# Substitutions in an antibody Fv against a DUF4123 protein

Target, a DUF4123 domain-containing protein from Enterobacterales: MPEQHYAHRERVQLSEDSEILKLYALVDGIQYDRFFDEPLEEAAGVRSLFSLPEDKVLACAGPWLLDESDLSQEHLTKIRQLERNYPAVSWLISEQPFFTLARHFESSLRVSLPSKETGLFRFYDCRVLKMLPELLSSQQMTHLMKYAVRWIFLYEGKVSGYQIDRESLSVSMLRSYAENKEKS

Starting Fv: VH: EVQLVQSGAEVKKPGSSVKVSCKASGGTLRIDEISWVRQAPGQGLEWMGGIIHILGVRNYAQKFQGRVTITADESTSTAYMELSSLRSEDTAVYYCARAEDWIFDLINAFESWGQGTLVTVSS VL: NFMLTQPHSVSESPGKTVTISCTRSSGSIGSAPLYWYQQRPGSAPTTVIYRGKKRASGVPDRFSGSIDSSSNSASLTISGLKTEDEADYYCQSYDLKYEIRVFGGGTKLTVL

Modelled complex:
């Protein structure tokens, strides 16, 4: 079952003999709560990115980083159900340990707005994620993908995403492909 | 400062439709939420629905699902609310309201309000 | 899915302090941002309090907001009450689960 998931296949395809690539899920907590009628909770391999005291009241509704290697089968099953129904799940293929990614994405959540207020950048919502090339400069996109090799997600039946070129350090869009056929 | 200017008052017959416009100046509708809020005479504020144009997202209150359509035209910075199958109970002032930074925030306040458009539904 | 309940009306004398409550029926009041709007007769609403506590630009210091988790409510407090404060006041929050906005029923403030 895990080996048939598109993110697992892409991690395997990207692996070189000497490299160990890890797979993480970035999950929109409020969409999870909407789908299951219960919030995500901290568990093995399941961590909220809202770690600051001022953010804690919203922690269940914000972004969650999940370490695929530490997830229970129950969590894996739930995340795949959620992904097929809501634009709430994206996958990161990375050489970096969990806490490096977690700190990086947490630091990227707060942005200065045109109104001069601080806002929450909702890149963990796939409706926003799919629009990143329209929203970010090339430099901003490269910074956001600093610790990822690929960032992929299922949206409207198609796998889409971004990758960073090791030579130019530029981010490009991956060619989209249909996933529903491959599952059957 | 973003200012929202709405189309003028309308008198409509029951069963018809009305389309109210809301033009933004001094800003953009691209990434912001534009919502529609109505107020019947002597009544409170009632949220009808909203749009976030760049995302193609449209959310409607359950009460209006199926009768309201909210759209936007980025090239003219104008949002529209169309309410069909009008009844006398739909007589109200219709406001557009803008919440900045939906993409960059979970939720924001309505920072700008249009002047309101009176829609009168009379037989 | 939840309601915000406000008293229908409150009244107080100029110079005094009034508090308008906004109680959430289910789920925590602190689970989503909460806002306060003022509406004077014949006018569009204006924002007075952001995120429960922050005053909007141009709003006098005598307006303040607070959250009380034990009563699951928010409060708008107006001290040094002036006749110009006579208006309708609405609290508003967001149902994050269903991505809809929820207004309270409104409170008419009368300054005697």
């Amino acid at each position: 079952m895990p080996e048939q998931h598109y993110a697992h296949r892409e991690r395997v395809q990207l692996s070189e003999d000497s490299e160990i690539l890890k797979l993480y899920a970035l999950v929109d907590g409020i969409q999870y709560d909407r789908f299951f009628d219960e919030p995500l909770e901290e568990a093995a391999g399941v961590r909220s990115l809202f770690s600051l005291p001022e953010d804690k009241v919203l922690a269940c509704a914000g972004p969650w980083l999940l370490d695929e290697s530490d997830l229970s089968q129950e969590h894996l099953t739930k995340i795949r159900q959620l992904e097929r129904n809501y634009p709430a799940v994206s996958w990161l293929i990375s050489e970096q340990p969990f806490f490096t990614l977690a700190r990086h994405f947490e630091s990227s959540l707060r942005v200065s707005l045109p109104s001069k207020e601080t806002g929450l950048f909702r890149f963990y919502d796939c409706r926003v994620l799919k629009m990143l090339p329209e929203l970010l400069s090339s430099q901003q996109m490269t910074h956001l993908m600093k610790y990822a090799v690929r960032w992929i997600f299922l949206y409207e039946g198609k796998v889409s995403g971004y990758q960073i070129d090791r030579e130019s350090l530029s981010v490009s869009m991956l060619r989209s492909y249909a996933e529903n056929k491959e599952k059957s | 400062e973003v200012q929202l200017v709405q189309s003028g008052a309308e008198v409509k017959k029951p069963g018809s439709s009305v389309k109210v416009s809301c033009k933004a100046s001094g800003g953009t509708l691209r990434i912001d939420e534009i919502s529609w809020v109505r107020q019947a005479p002597g009544q409170g504020l009632e949220w009808m629905g909203g749009i976030i144009h760049i995302l193609g997202v449209r959310n409607y209150a359950q009460k209006f699902q199926g009768r309201v359509t909210i759209t936007a035209d980025e090239s003219t910075s104008t949002a529209y609310m169309e309410l069909s199958s009008l009844r006398s109970e739909d007589t109200a002032v219709y406001y557009c309201a803008r919440a900045e930074d939906w993409i960059f925030d979970l939720i924001n306040a309505f920072e700008s309000w249009g002047q309101g458009t009176l829609v009168t539904v009379s037989s | 899915n939840f309601m915000l309940t406000q008293p229908h009306s409150v009244s107080e004398s100029p110079g005094k302090t009034v508090t308008i409550s906004c109680t959430r029926s289910s789920g925590s009041i602190g689970s989503a941002p909460l806002y306060w709007y003022q509406q004077r007769p014949g006018s569009a609403p204006t924002t007075v309090i952001y995120r429960g506590k922050k005053r909007a630009s141009g709003v006098p210091d005598r307006f303040s907001g607070s959250i009380d988790s034990s009563s699951n409510s928010a409060s708008l407090t107006i001290s040094g009450l002036k006749t110009e404060d006579e208006a309708d006041y609405y609290c508003q929050s967001y149902d994050l689960k269903y991505e809809i906005r929820v207004f309270g029923g409104g409170t008419k403030l009368t300054v005697l």

The target site combined strands (Val111, Leu113, Glu117, Leu120), a loop (Phe121, Arg122, Asp125) and helical surface (Arg127, Val128, Met131, Glu134, Leu135). Ile30, Asp33, Arg34 and Asp37 formed another, mostly charged patch.

Binder residues below are marked heavy or light, and unmarked residues are the target's. Numbering is sequential along each chain. All structures and effects of substitutions were computed, not measured.

## 1. Heavy I31K + V57I + D105S

Heavy Ile31 grazed Leu135, heavy Val57 rested on Arg127, and heavy Asp105 shared a backbone hydrogen bond with Leu120. In the predictions, this mutant appeared to boost binding, and it became the parent sequence.

Heavy Ile57 stayed on Arg127, heavy Lys31 had no steady partner, and heavy Ser105 only brushed Arg122. Heavy Leu55 gained Met131 and light Arg51 formed a salt bridge with Glu117, though heavy Ile103 lost its backbone bond to Arg122. No single substitution could be credited.

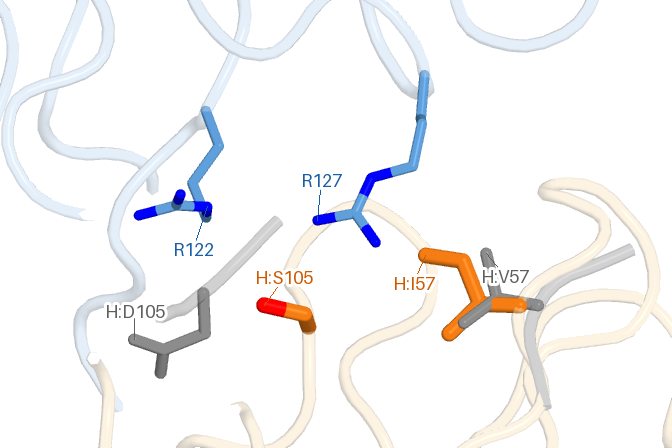
Heavy D105S + V57I near Arg122 and Arg127, with old side chains gray (overlaid on the new pose), new ones orange and target residues blue. Here and below, any dashes link polar atoms that lie close in one sampled model; the text goes by what most predictions agree on, which may be fewer bonds.

## 2. Heavy L55V

Heavy Leu55 lay against Val128 and Met131. The substitution gave a predicted affinity gain and was kept.

Heavy Val55 contacted Arg127 and Val128, while heavy Trp102 and heavy Ile103 gained backbone hydrogen bonds to Arg122. The shorter side chain may have let CDR-H3 seat better.

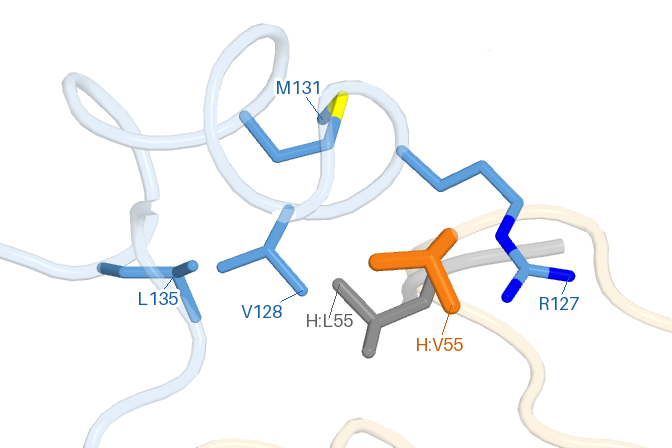
Heavy L55V with Arg127, Val128, Met131 and Leu135.

## 3. Heavy L106P + N108R

Heavy Leu106 touched Leu120, and heavy Asn108 had no steady partner. Edited this way, the Fv was expected to bind more strongly, and both substitutions were carried forward.

Heavy Pro106 made no lasting contact, and heavy Arg108 only skimmed Leu113 and Glu117, so contacts did not explain the gain. Loop stiffening or attraction to Glu117 might have contributed.

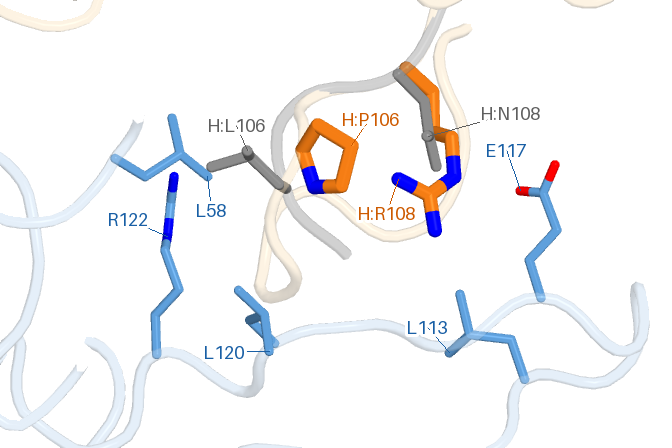
Heavy L106P + N108R near Leu113, Glu117 and Leu120.

## 4. Heavy W102K + light S28N

Heavy Trp102 leaned on Arg122 and made a backbone hydrogen bond to it, while light Ser28 had no stable contact. Predicted affinity turned out much lower.

Neither new residue engaged the target. Losing the indole against arginine was the likelier cause.

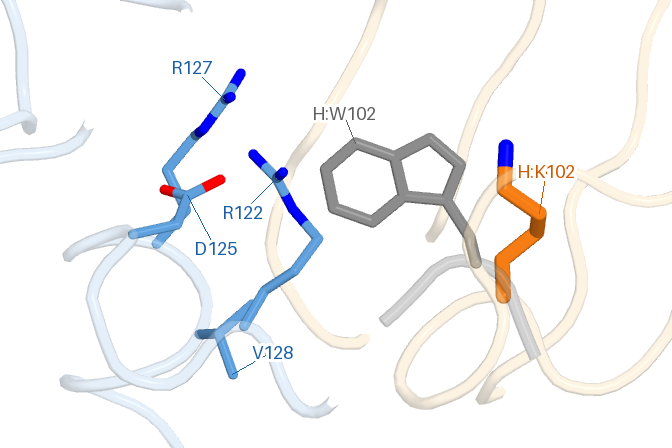
Heavy W102K near Arg122, Asp125, Arg127 and Val128.

## 5. Heavy S105D + R108H + light K97F

Heavy Ser105 now bonded to Leu120's backbone, heavy Arg108 skimmed Leu113 and Glu117, and light Lys97 formed salt bridges with Asp33 and Asp37. Modelled binding appeared badly compromised.

Heavy Asp105 and heavy His108 contacted Leu120 and Leu113, respectively. Light Phe97 kept lysine's packing on Ile30, Asp33 and Arg34 but lost the salt bridges, a plausible cost.

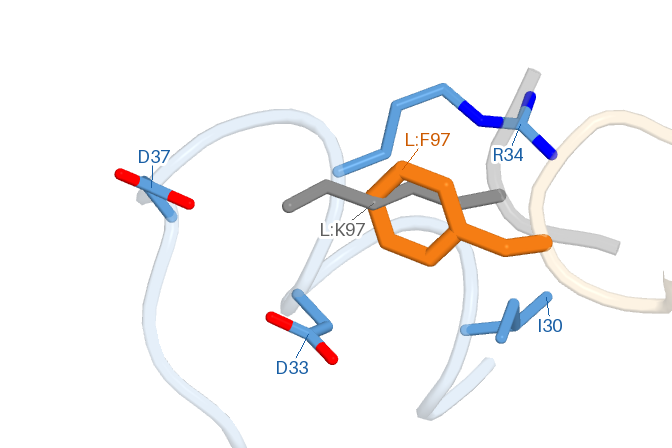
Light K97F with Ile30, Asp33, Arg34 and Asp37.

## 6. Heavy I103G + S105D

Heavy Ile103 nestled against Val128 and Leu135 and bonded to Arg122's backbone, as heavy Ser105 did to Leu120's. The mutant showed a large predicted affinity loss.

Both backbone bonds survived, but glycine offered nothing to Val128 or Leu135, suggesting that backbone pairing was insufficient without hydrophobic packing.

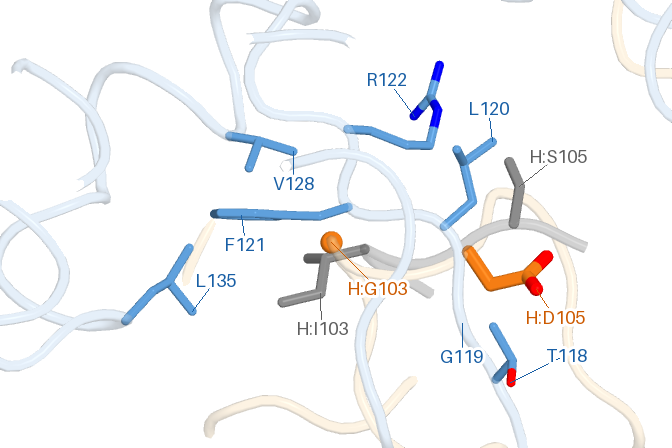
Heavy I103G + S105D near Leu120, Arg122, Val128 and Leu135.

## 7. Heavy R30H + I57Y + light K54N

Heavy Arg30 and light Lys54 formed salt bridges with Glu134 and Glu117, respectively, and heavy Ile57 touched Arg127. With these substitutions, the Fv was predicted to bind far less strongly.

Heavy Tyr57 still met Arg127, but both bridges disappeared. Lost charge pairing probably mattered, though tyrosine's bulk could have too.

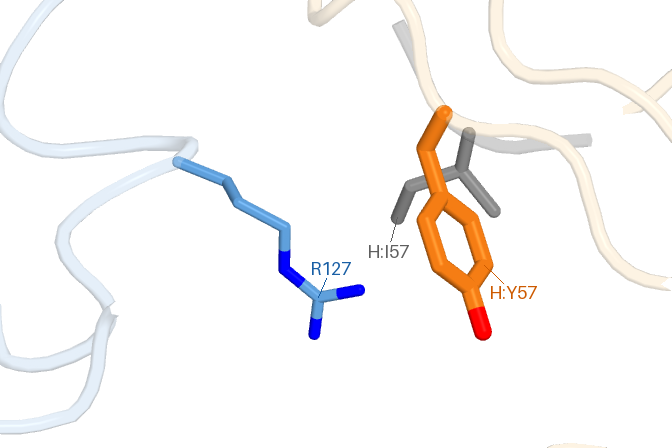
Heavy I57Y beside Arg127.

## 8. Heavy I103G

Here heavy Ile103, the partner of Val128, Leu135 and Arg122, changed alone. Computed affinity came out much lower.

Heavy Gly103 only grazed those residues, and heavy Ile54, heavy Val55 and heavy Trp102 each lost packing. The isoleucine likely anchored a shared hydrophobic cluster.

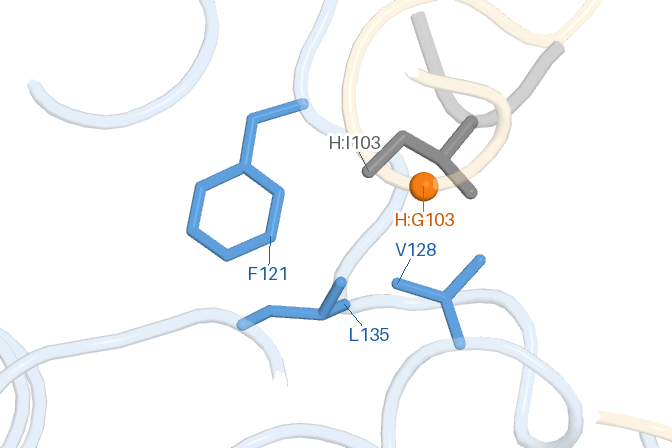
Heavy I103G with Phe121, Val128 and Leu135.

## 9. Heavy W102D + I107T + light L96K

Heavy Trp102 lay on Arg122, heavy Ile107 brushed it, and light Leu96 touched Ile30. In the model, the combination appeared to weaken binding severely.

The Fv could not be placed reliably, so no contacts could explain the result.

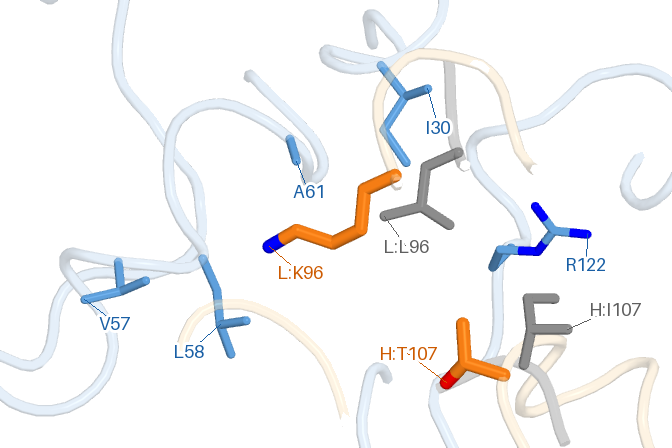
Light L96K + heavy I107T near Ile30, Val57, Leu58 and Arg122.

## 10. Heavy I107F

Heavy Ile107 made only glancing contact with Arg122. The prediction was approximate parity, and the parent sequence stayed.

Heavy Phe107 was equally peripheral, which may explain the tolerance. Light Glu99 gained a salt bridge with Arg122, while light Leu96 left Ile30.

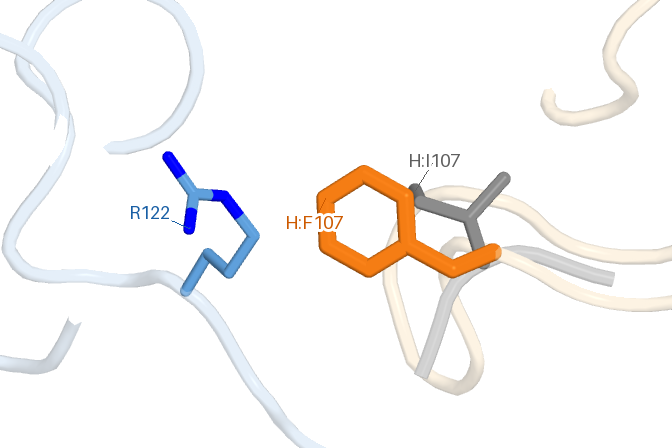
Heavy I107F beside Arg122.

## 11. Heavy R30S + light K97F + E99D

All three original residues made salt bridges: heavy Arg30 with Glu134, light Lys97 with Asp33 and Asp37, and light Glu99 with Arg34 and Arg127. This mutant was expected to bind far more weakly.

Of those bridges, only the one to Arg34 persisted, through light Asp99. Light Lys54 also lost Glu117. The combined electrostatic loss was the probable cause.

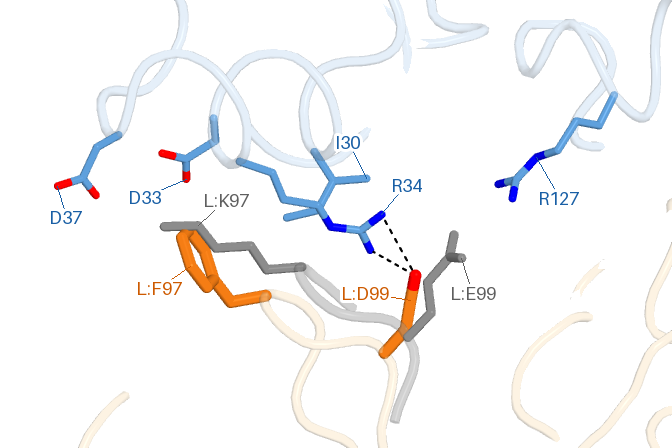
Light K97F + E99D near Asp33, Arg34, Asp37 and Arg127.

## 12. Heavy S105T + R108K + light L96G

Heavy Ser105 bonded to Leu120, heavy Arg108 skimmed Leu113 and Glu117, and light Leu96 rested on Ile30. Predicted affinity was essentially unchanged, and the parent sequence was retained.

Heavy Thr105 kept the backbone bond and reached Arg122, heavy Lys108 stayed peripheral, and light Gly96 scarcely met Ile30. The leucine's packing was apparently dispensable or offset.

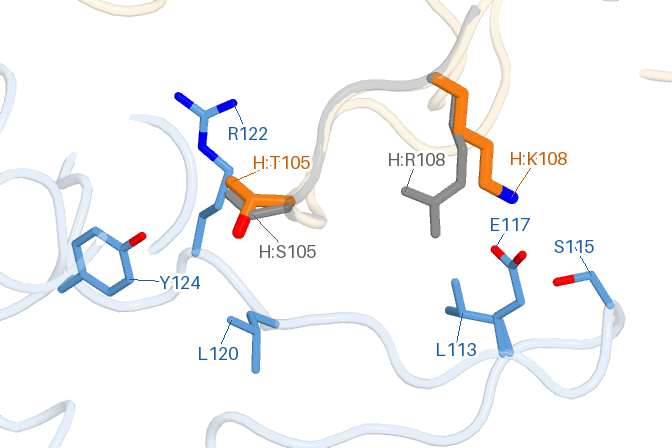
Heavy S105T + R108K near Leu113, Ser115, Leu120 and Arg122.

## 13. Heavy W102Q + light Y50V + E99I

Heavy Trp102 engaged Arg122, light Tyr50 hydrogen-bonded to Glu117, and light Glu99 paired with Arg34 and Arg127. Computed binding appeared to suffer greatly.

Heavy Gln102 and light Val50 had no steady partners, and light Ile99 traded salt bridges for contact with Ile30. Any of these losses could have contributed.

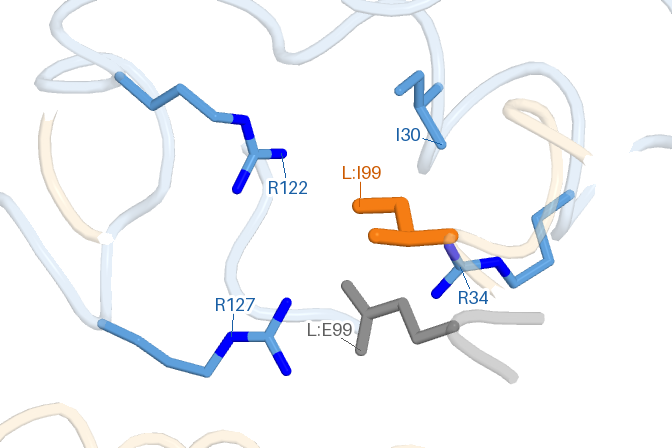
Light E99I with Ile30, Arg34, Arg122 and Arg127.

## 14. Heavy W102S + light R51H

Heavy Trp102 sat against Arg122, and light Arg51 formed a salt bridge with Glu117. The pair gave a predicted affinity loss.

Heavy Ser102 hardly reached Arg122, while light His51 hydrogen-bonded to Glu117. Both were probably weaker versions of the original interactions.

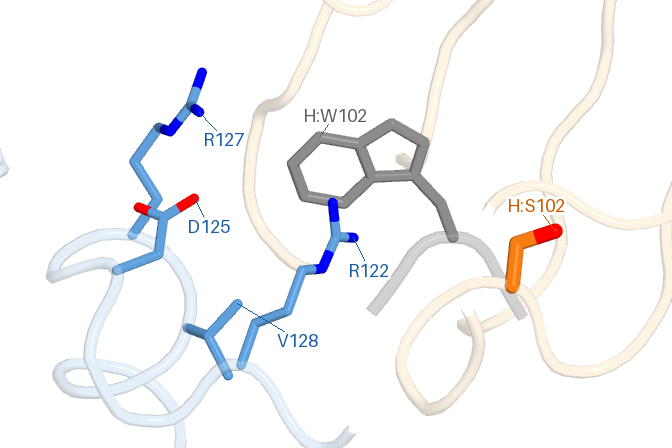
Heavy W102S near Arg122, Asp125, Arg127 and Val128.

## 15. Light K97D

Light Lys97 paired with Asp33 and Asp37 and made a backbone hydrogen bond to Arg34. With its charge reversed, the Fv was predicted to bind less strongly.

Light Asp97 held on to Arg34 but lost the salt bridges and put negative charge beside Asp33, pointing to a preference for a cation here.

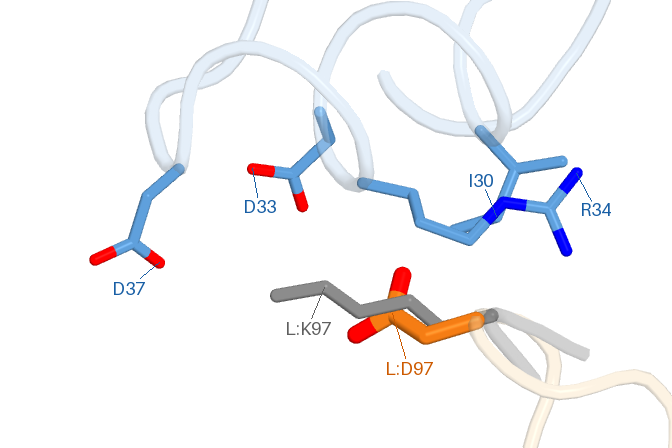
Light K97D with Ile30, Asp33, Arg34 and Asp37.

## 16. Heavy V55F + E100Y + S105D

Heavy Val55 contacted Arg127 and Val128, heavy Glu100 had no steady partner, and heavy Ser105 bonded to Leu120. Modelled affinity ended up much lower.

Heavy Phe55 shifted to Met131, heavy Tyr100 remained unengaged, and heavy Asp105 lost the backbone bond. Bulk at heavy position 55 may have hindered seating, consistent with valine outperforming leucine.

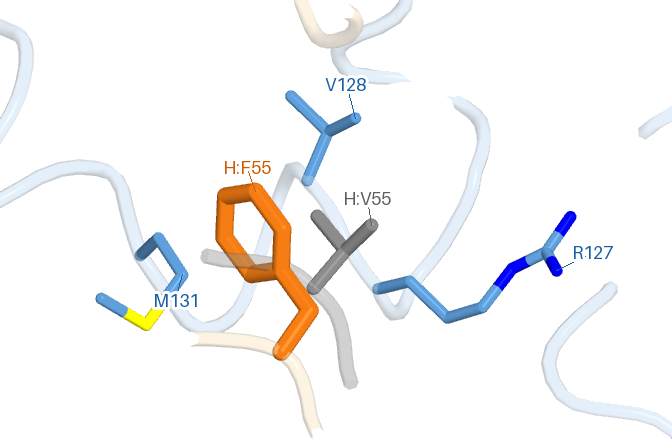
Heavy V55F near Arg127, Val128 and Met131.

## 17. Light E99Y

Light Glu99 bridged Arg34 and Arg127 while sitting near the like-charged Asp125. In the predictions, tyrosine appeared to compromise binding.

Light Tyr99 contacted Ile30 and hydrogen-bonded to Arg122, apparently too little to replace the salt bridges.

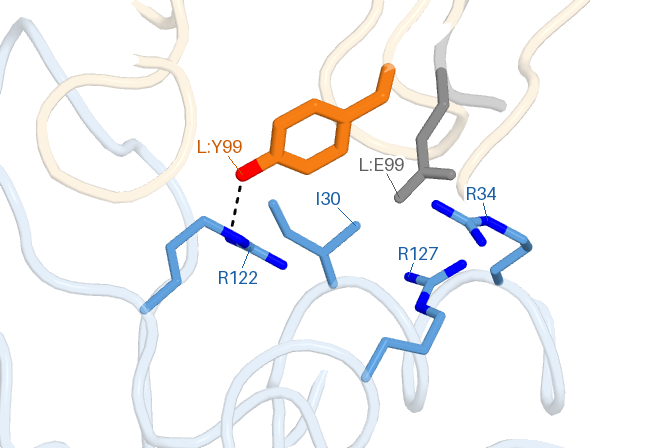
Light E99Y with Ile30, Arg34, Arg122 and Arg127.

## What this target wants from a binder

The best design was mutant 3, carrying heavy I31K + L55V + V57I + D105S + L106P + N108R. It had a confidently modelled interface and far better predicted binding than the start.

Final Fv: VH: EVQLVQSGAEVKKPGSSVKVSCKASGGTLRKDEISWVRQAPGQGLEWMGGIIHIVGIRNYAQKFQGRVTITADESTSTAYMELSSLRSEDTAVYYCARAEDWIFSPIRAFESWGQGTLVTVSS VL: NFMLTQPHSVSESPGKTVTISCTRSSGSIGSAPLYWYQQRPGSAPTTVIYRGKKRASGVPDRFSGSIDSSSNSASLTISGLKTEDEADYYCQSYDLKYEIRVFGGGTKLTVL

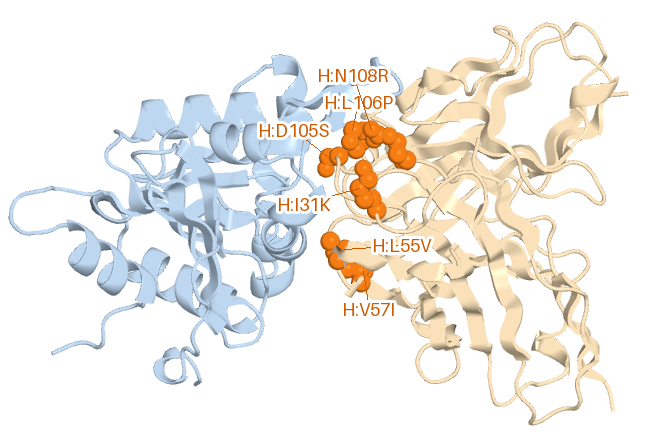
The final complex, target pale blue and binder pale orange, with substituted side chains as orange spheres.

The predictions favored a hydrophobic CDR-H3 with backbone bonds to Leu120 and Arg122. Heavy Ile103 on Val128 and Leu135 had the clearest support. Heavy Trp102 covered Arg122, and every mutant replacing it fared worse, though none changed it alone. Heavy Phe104, never varied, lay on Val111, Leu113 and Phe121. A compact valine suited heavy position 55, and serine or threonine suited heavy position 105.

Around that core, the predictions favored complementary charges: light Lys97 for Asp33 and Asp37, and light Glu99 for Arg34 and Arg127. Combined substitutions also suggested keeping heavy Arg30 for Glu134, and light Tyr50, light Arg51 and light Lys54 for Glu117. The changes to avoid were stripping the CDR-H3 anchors, enlarging heavy position 55, and neutralizing or reversing those charges.